The starting design is a 126-residue nanobody (VHH) modelled against a DUF4224 domain-containing protein from Rhodobacterales.

Target sequence: MAQGICRMTPVEVPVLELLMREREKALSPREWKFRLAGYGYEIRDVAGRQMVTKLPENTDLGFLPAQGC

Starting nanobody: DVQLVESGGGLVQAGGSLRLSCAASGFISSFSMDYWGRQAPGKGREWVSGIITETGLTAYASSVKGRFTISRDNAKNTLYLQMNNLKPEDTALYYCVKQEILFDSSGNPIGSPLYWGQGTQVTVSS

A model of the two together, with the target as the first chain:
Amino acid sequence: MAQGICRMTPVEVPVLELLMREREKALSPREWKFRLAGYGYEIRDVAGRQMVTKLPENTDLGFLPAQGC
Amino acid sequence: DVQLVESGGGLVQAGGSLRLSCAASGFISSFSMDYWGRQAPGKGREWVSGIITETGLTAYASSVKGRFTISRDNAKNTLYLQMNNLKPEDTALYYCVKQEILFDSSGNPIGSPLYWGQGTQVTVSS
């Protein structure tokens, strides 16, 4: 991926901490996404990166840390 | 204060159907995630299907999508799992979970307590 992707706005720390703790609890990626939807979040793949959005308005909140950045 | 009781399990032949119920008491939830998990003998737990009470959004594990349907009767405070075209690999102890979603004073979601049922056995013979 281009270097510019690492410069995009990251999601705020309190949201990131919640998402990562729920990922550790989840038994599968499908469960993880279900749990996030319950909290009002969605993860979208945007050009190989994970954008966090706020449901139901789909407001972009920022990207999860990319591997290798 | 929240009690979950599963029912509807049993022995069924492959290709058959069962409907599981999970009755909840002591809880009136505006915001919860209700889901079914299962655990086969000698295996870890597997998340099967969930429904979000506020929005009605449903999700399924790939192994059951198209065969299982999750639903909820809000008047009875009861979660259901309709299981069709059952296979021997569906044999497991099925349990329901209610995960309450709590919000801070700003309306942001925070961590939530989990409530578990004891489970109902489903056995699918070939």
């Amino acid at each position: 991926m281009a270097q510019g992707i690492c410069r995009m706005t990251p999601v705020e720390v309190p949201v990131l901490e919640l998402l990562m703790r729920e990922r550790e609890k989840a038994l599968s990626p499908r469960e993880w996404k279900f749990r996030l939807a319950g909290y009002g979040y969605e993860i979208r793949d945007v050009a190989g990166r994970q954008m966090v959005t706020k449901l139901p308005e789909n407001t972009d909140l920022g990207f999860l840390p990319a591997q290798g950045c | 204060d929240v009690q979950l009781v599963e029912s509807g399990g049993g022995l069924v032949q492959a290709g058959g159907s069962l409907r599981l119920s999970c009755a909840a008491s002591g809880f009136i939830s505006s915001f919860s995630m209700d889901y079914w998990g299962r655990q086969a003998p000698g295996k870890g737990r597997e998340w099967v299907s969930g429904i979000i009470t506020e929005t009605g959004l449903t999700a399924y594990a790939s192994s059951v999508k198209g065969r299982f349907t999750i639903s909820r009767d809000n008047a009875k405070n009861t979660l259901y799992l309709q299981m069709n075209n059952l296979k021997p690999e569906d044999t497991a102890l099925y349990y329901c979970v209610k995960q309450e979603i709590l919000f801070d004073s700003s309306g942001n979601p925070i961590g939530s307590p989990l409530y578990w049922g004891q489970g109902t056995q489903v056995t699918v013979s070939s």

Residues are numbered sequentially along each chain, not by an antibody scheme. All structures and outcomes here are computed predictions, and real binding may differ.

The nanobody sits against a helical stretch of the target running from Arg30 to Tyr39. Target Phe34 is surrounded by the binder's Met33 and Tyr35 (CDR1), Ile52 and Ala59 (CDR2), and Trp47 (framework). Further along, CDR3 lays Ile101 and Pro109 against target Tyr39. Binder Tyr35 and Gln99 hydrogen-bond to target Arg35, and Gln99 also bonds to Tyr39. Each candidate below is built from the incumbent, the best design so far, and compared with it.

## Candidate 1: P109W

P109W, in CDR3, is computed to be unfavorable. Pro109 rests against target Tyr39 and the strand residue Tyr41, whereas the tryptophan variant has no reliable pose. Proline offers a compact nonpolar surface and restrains the backbone, and a large indole may upset either role.

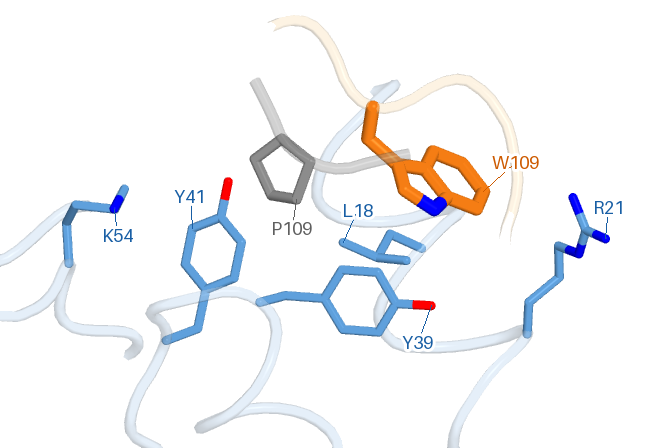
P109W beside target Leu18, Tyr39 and Tyr41, with the old side chain gray, the new one orange and target residues blue. Here and below, any dashes link polar atoms that lie close in one sampled model; the text goes by what most predictions agree on, which may be fewer bonds.

## Candidate 2: L57I

The CDR2 substitution L57I is computed to be neutral, so the incumbent stays. Leu57 grazes target Ala37, and isoleucine grazes target Phe34 instead. Rearranging the same atoms seems merely to trade one marginal contact for another.

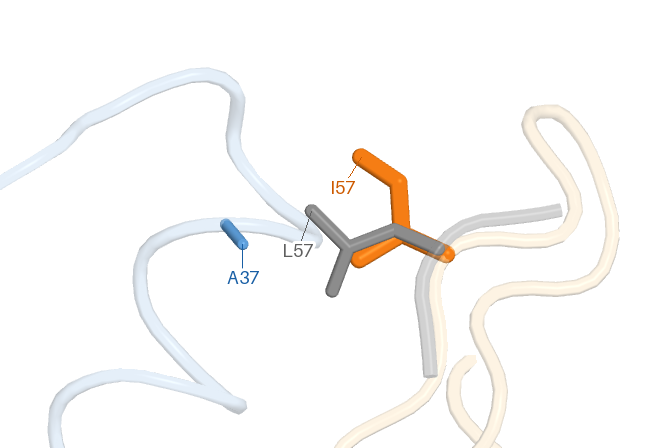
L57I near target Ala37.

## Candidate 3: D34I, I51Q, I101S

Together, D34I, I51Q and I101S are computed to be unfavorable, and the model cannot place the binder with confidence. Binder Asp34 and Ile51 only brush target Phe34, but Ile101 packs against target Gly38 and Tyr39. A small, polar serine would give up that cover, although the other substitutions could also disturb the nanobody's fold.

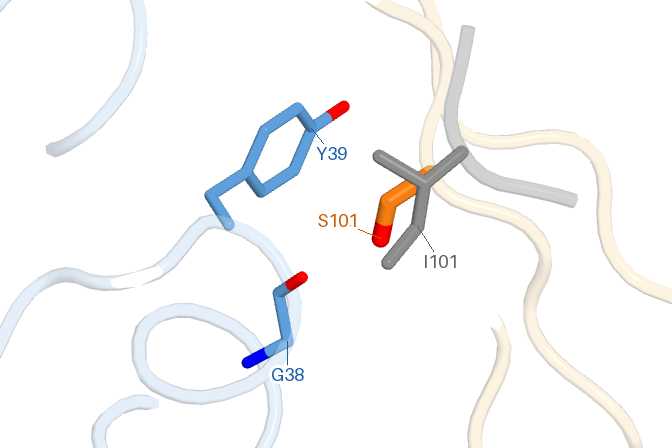
I101S beside target Gly38 and Tyr39.

## Candidate 4: M33N, Q99R, I101V

The computed effect of M33N, Q99R and I101V is unfavorable, with no dependable pose. Binder Met33 stretches across target Phe34, Arg35, Gly38 and Tyr39, a span that short, polar asparagine is unlikely to match. Arginine at 99 would bring positive charge toward target Arg35, and valine shortens the side chain at 101. Their separate effects are unknown.

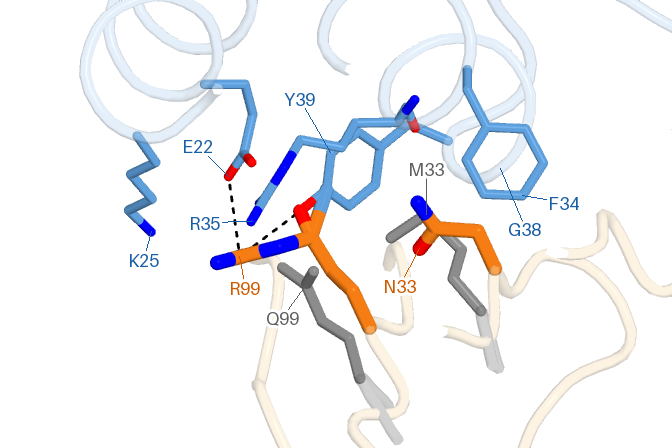
M33N and Q99R with target Glu22, Phe34, Arg35 and Tyr39.

## Candidate 5: G50W

Alone, G50W in CDR2 is computed to be unfavorable. Binder Gly50 lies just within reach of target Phe34, and with tryptophan there the docking becomes uncertain. A light contact need not mean spare room: glycine may be leaving the space that the target's ring occupies.

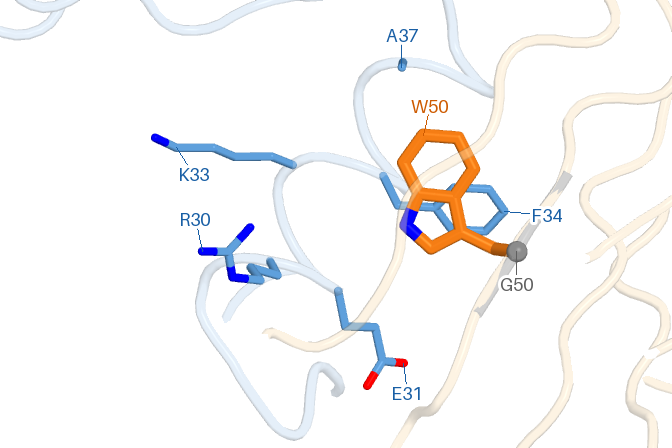
G50W laid onto the incumbent's pose, near target Glu31, Phe34 and Ala37.

## Candidate 6: I52L, L57I, I110A

I52L, L57I and I110A are computed to be unfavorable as a set, yielding no trustworthy pose. Binder Ile52 fits against target Phe34, Ala37 and Gly38, while Ile110 skims target Tyr39. Since L57I was neutral alone, suspicion falls on the altered branching at 52 or the lost bulk at 110.

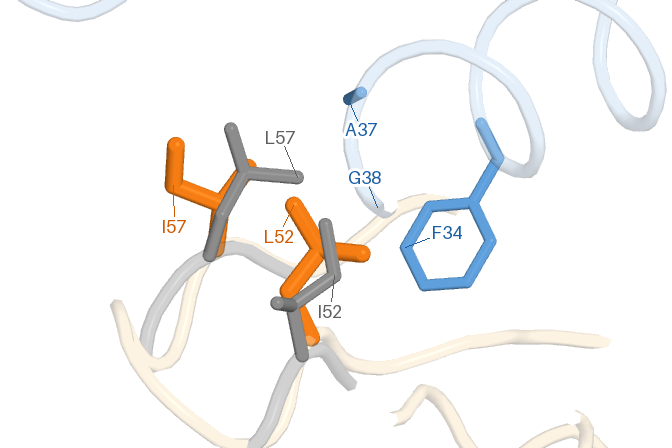
I52L and L57I near target Phe34, Ala37 and Gly38.

## Candidate 7: Y35R, G50N, Q99F

Combining Y35R, G50N and Q99F gives a candidate computed to be unfavorable, whose position on the target is unresolved. Binder Tyr35 packs against target Phe34 and bonds to target Arg35, where an arginine could be repelled. Phenylalanine cannot make Gln99's side-chain hydrogen bonds, and asparagine may crowd position 50. Any of these could contribute.

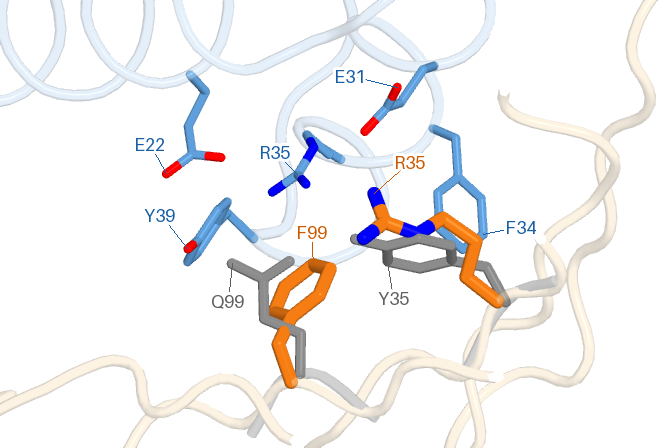
Q99F and Y35R laid onto the incumbent's pose, with target Glu31, Phe34, Arg35 and Tyr39.

## Candidate 8: I52F

I52F is computed to be unfavorable. Isoleucine's packing against target Phe34, Ala37 and Gly38 gives way to an uncertain pose. Alanine and glycine let a partner come very close to a helix, so a rigid aromatic ring at 52 probably demands more room than this spot offers.

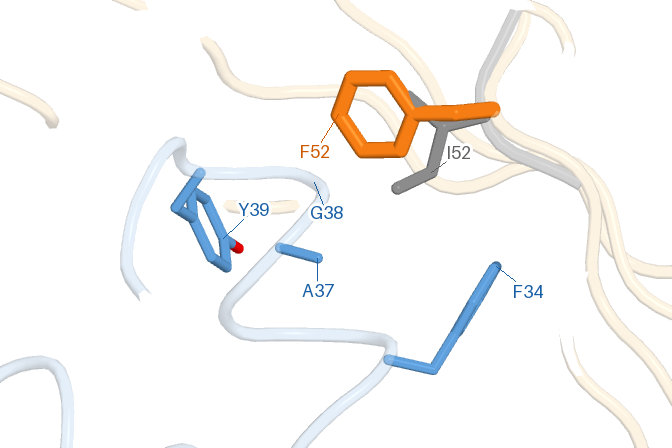
I52F laid onto the incumbent's pose, beside target Phe34, Ala37 and Gly38.

## Candidate 9: L57Y

L57Y is computed to be strongly favorable, and this candidate becomes the incumbent. Where leucine only grazed target Ala37, tyrosine packs against both Ala37 and Phe34. Its longer, flatter side chain appears to cover surface that neither leucine nor isoleucine reaches well. Because it is the only substitution, the gain can be assigned to it.

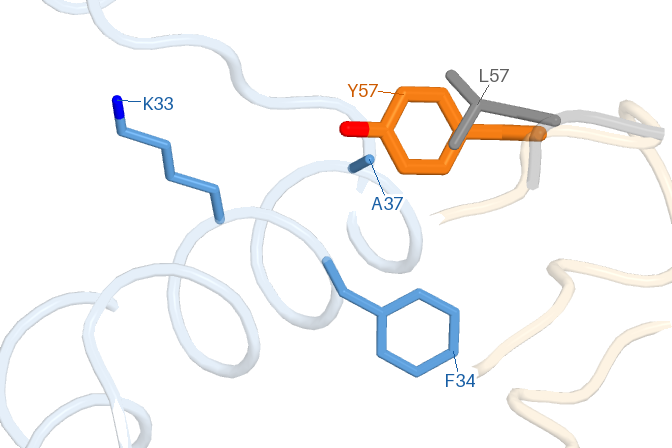
L57Y beside target Lys33, Phe34 and Ala37.

## Candidate 10: Q99L

By itself, Q99L in CDR3 is computed to be strongly unfavorable. In the incumbent, Gln99 hydrogen-bonds to target Arg35, and the leucine variant lacks a convincing pose. Leucine is similar in size but has no polar group, so the loss of that bond, with nothing to compensate, may explain the result.

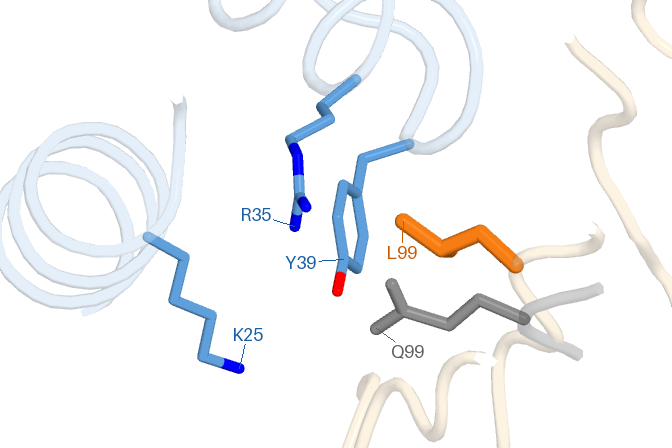
Q99L near target Lys25, Arg35 and Tyr39.

## Candidate 11: I52V, Q99L, S112N

The trio I52V, Q99L and S112N is computed to be unfavorable. Valine at 52 keeps isoleucine's packing against target Phe34 and Gly38. Leu99 merely brushes target Arg35 in place of a hydrogen bond, while Asn112 bonds to target Tyr39, which serine scarcely reached. The setback is smaller than with Q99L alone, suggesting that one or both companions partly compensate.

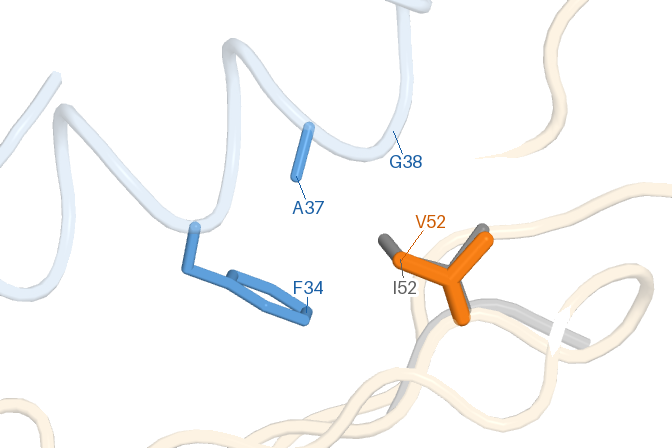
I52V beside target Phe34, Ala37 and Gly38.

## Candidate 12: F31K, I52V, P113V

With F31K, I52V and P113V, the computed effect is favorable, and all three are carried forward. Val52 again preserves the packing against target Phe34 and Gly38. Binder Phe31 barely met Gly38, and Lys31 makes no steady contact, nor does either residue at 113.

The gains appear elsewhere: binder Gln99 bonds to target Glu22, and Pro109 packs against target Tyr41. Replacing a proline could let CDR3 settle differently, but no substitution can be singled out.

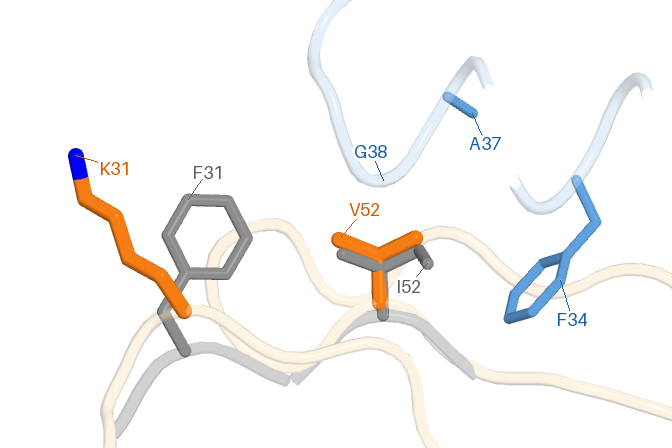
I52V and F31K near target Phe34, Ala37 and Gly38.

## Candidate 13: Y35R, G50L, Y57V

Y35R, G50L and Y57V together are computed to be strongly unfavorable, leaving no credible pose. All three positions border target Phe34. The candidate removes both tyrosine rings that pack against it, including the one that helped at 57, and adds bulk at 50. Binder Tyr35's hydroxyl, a partner for target Arg35, goes too.

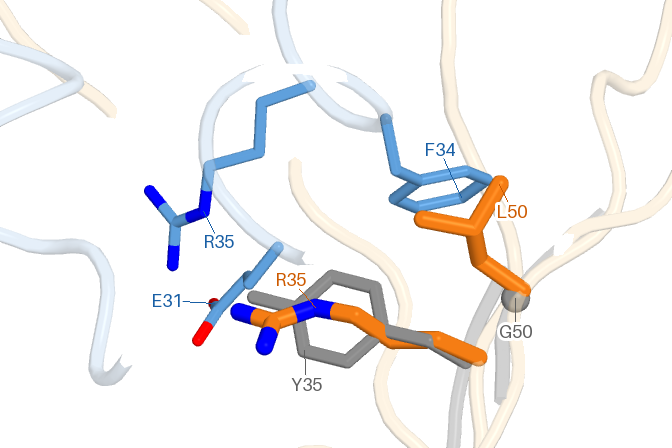
Y35R and G50L laid onto the incumbent's pose, with target Glu31, Phe34 and Arg35.

## Candidate 14: M33R, Q99L, E100Q

A strongly unfavorable result is computed for M33R, Q99L and E100Q, and the binder's placement is uncertain. Arginine at 33 would put a charge into methionine's largely nonpolar site, close to target Arg35. Leucine forfeits Gln99's bond to target Glu22. Binder Glu100 has no steady contact, so any effect there is probably indirect.

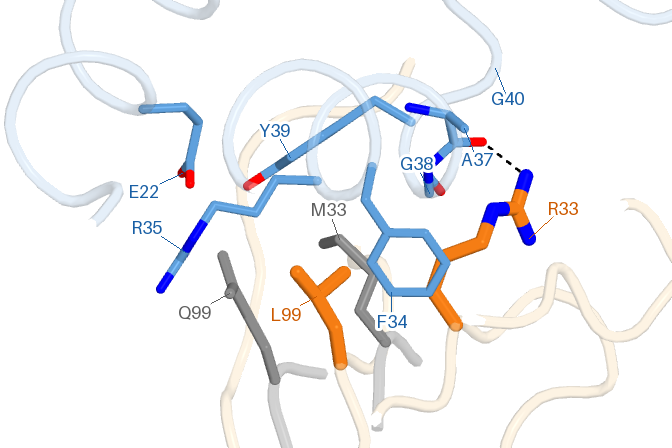
M33R and Q99L with target Glu22, Phe34, Arg35 and Tyr39.

## Candidate 15: M33L, I101V, G111D

The candidate carrying M33L, I101V and G111D is computed to be strongly unfavorable. Leu33 retains most of methionine's packing but misses target Tyr39, while Val101 still meets target Gly38 and Tyr39. Gly111 only skimmed target Leu18 and Tyr39, whereas Asp111 forms a salt bridge with target Lys25 but sits near the like-charged Glu22.

Binder Tyr35 moves its hydrogen bond from target Arg35 to Glu31 and packs against both, while Val52 loses target Gly38 and Tyr57 loses target Ala37. The new contacts apparently cannot offset the repulsion and looser CDR2 packing.

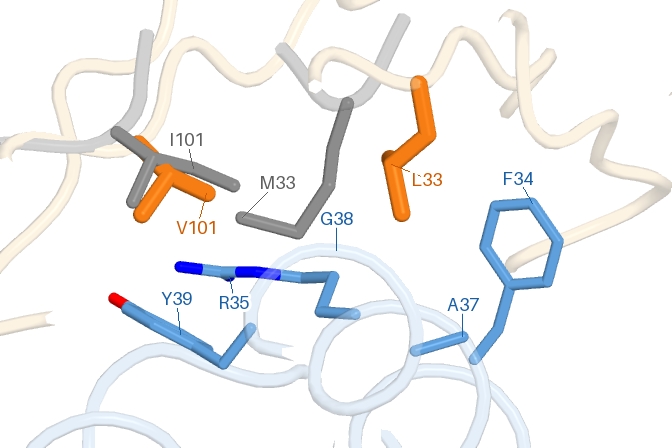
M33L and I101V beside target Phe34, Arg35, Gly38 and Tyr39.

## Candidate 16: Q99L, S112N, L114K

Q99L, S112N and L114K are computed to be favorable in combination, making this the new incumbent. Leu99 gives up glutamine's bond to target Glu22 and packs against target Arg35, whose side chain has a nonpolar stem. Asn112 keeps serine's bond to target Tyr39 and adds one to Glu22. Neither residue at 114 makes steady contact. Binder Tyr35 loses its bond to Arg35, and Ala59 its packing against target Phe34.

Asn112 may be taking over the polar role of Gln99. Yet Q99L and S112N were also paired in candidate 11, so the substitutions from candidate 12, or Lys114, probably matter too.

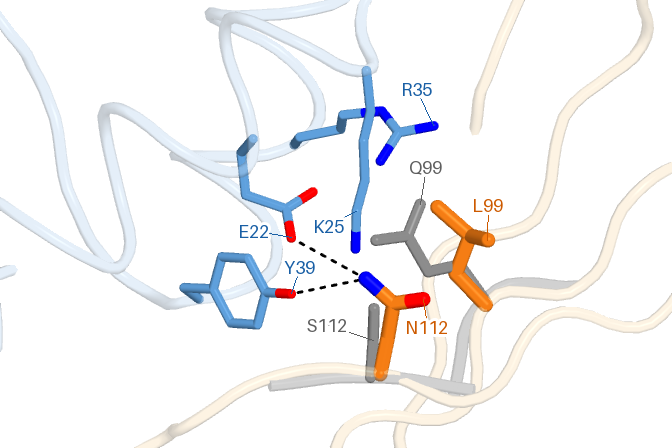
S112N and Q99L with target Glu22, Arg35 and Tyr39.

## Candidate 17: G50R

For G50R, the computed outcome is strongly unfavorable. Glycine's slight contact with target Phe34 is replaced by a long, charged side chain, and no reliable pose emerges. Every candidate that enlarges position 50 fares poorly, including both single substitutions, which points to a lack of space.

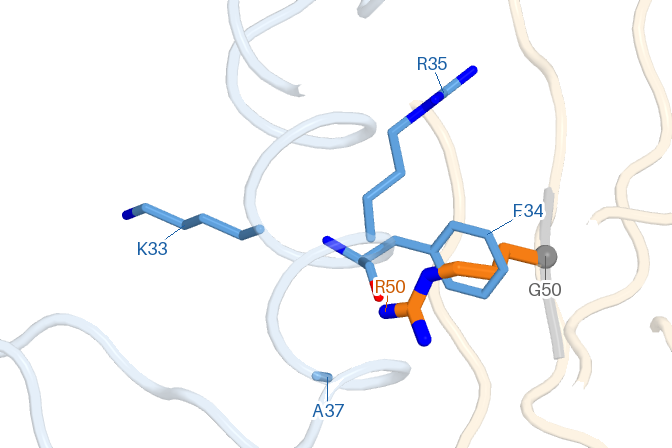
G50R laid onto the incumbent's pose, near target Lys33, Phe34 and Arg35.

## The resulting design

Candidate 16 is the best overall, carrying F31K, I52V, L57Y, Q99L, P113V, S112N and L114K. It is computed to be far more favorable than the start, with a confidently predicted interface.

Final nanobody: DVQLVESGGGLVQAGGSLRLSCAASGFISSKSMDYWGRQAPGKGREWVSGIVTETGYTAYASSVKGRFTISRDNAKNTLYLQMNNLKPEDTALYYCVKLEILFDSSGNPIGNVKYWGQGTQVTVSS

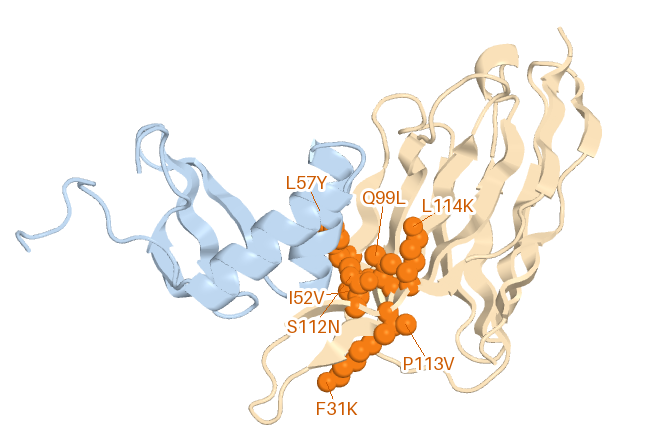
The final complex, with the target pale blue, the binder pale orange and side chains that differ from the start as orange spheres.

## What this target wants

The predictions favor a close, mostly nonpolar fit around target Phe34, supplied by binder Met33, Tyr35, Trp47, Val52 and Tyr57. Tyrosine at 57 is the clearest single gain. Position 52 accommodates a compact, branched valine or isoleucine, and position 50 does best as glycine. Flexible Met33 links this patch to target Tyr39, where binder Ile101 and Pro109 continue the packing, with Pro109 also reaching target Leu18 and Tyr41.

Around that core, the predictions favor neutral hydrogen-bonding partners: the Asn112 side chain for target Glu22 and Tyr39, and the backbones of binder Tyr60 and Ile110 for target Arg30 and Arg21, respectively. Leucine at 99 suits target Arg35 only in the final combination, and glutamine is preferred without that support.

The predictions disfavor bulk at 50 and large rings at 52 or 109. Arginine at 33, 35 or 99, near target Arg35, and aspartate at 111, near target Glu22, also look best avoided, though these appear only alongside other substitutions. Binder Lys65 remains close to the like-charged target Arg30, and the effect of changing it is untested.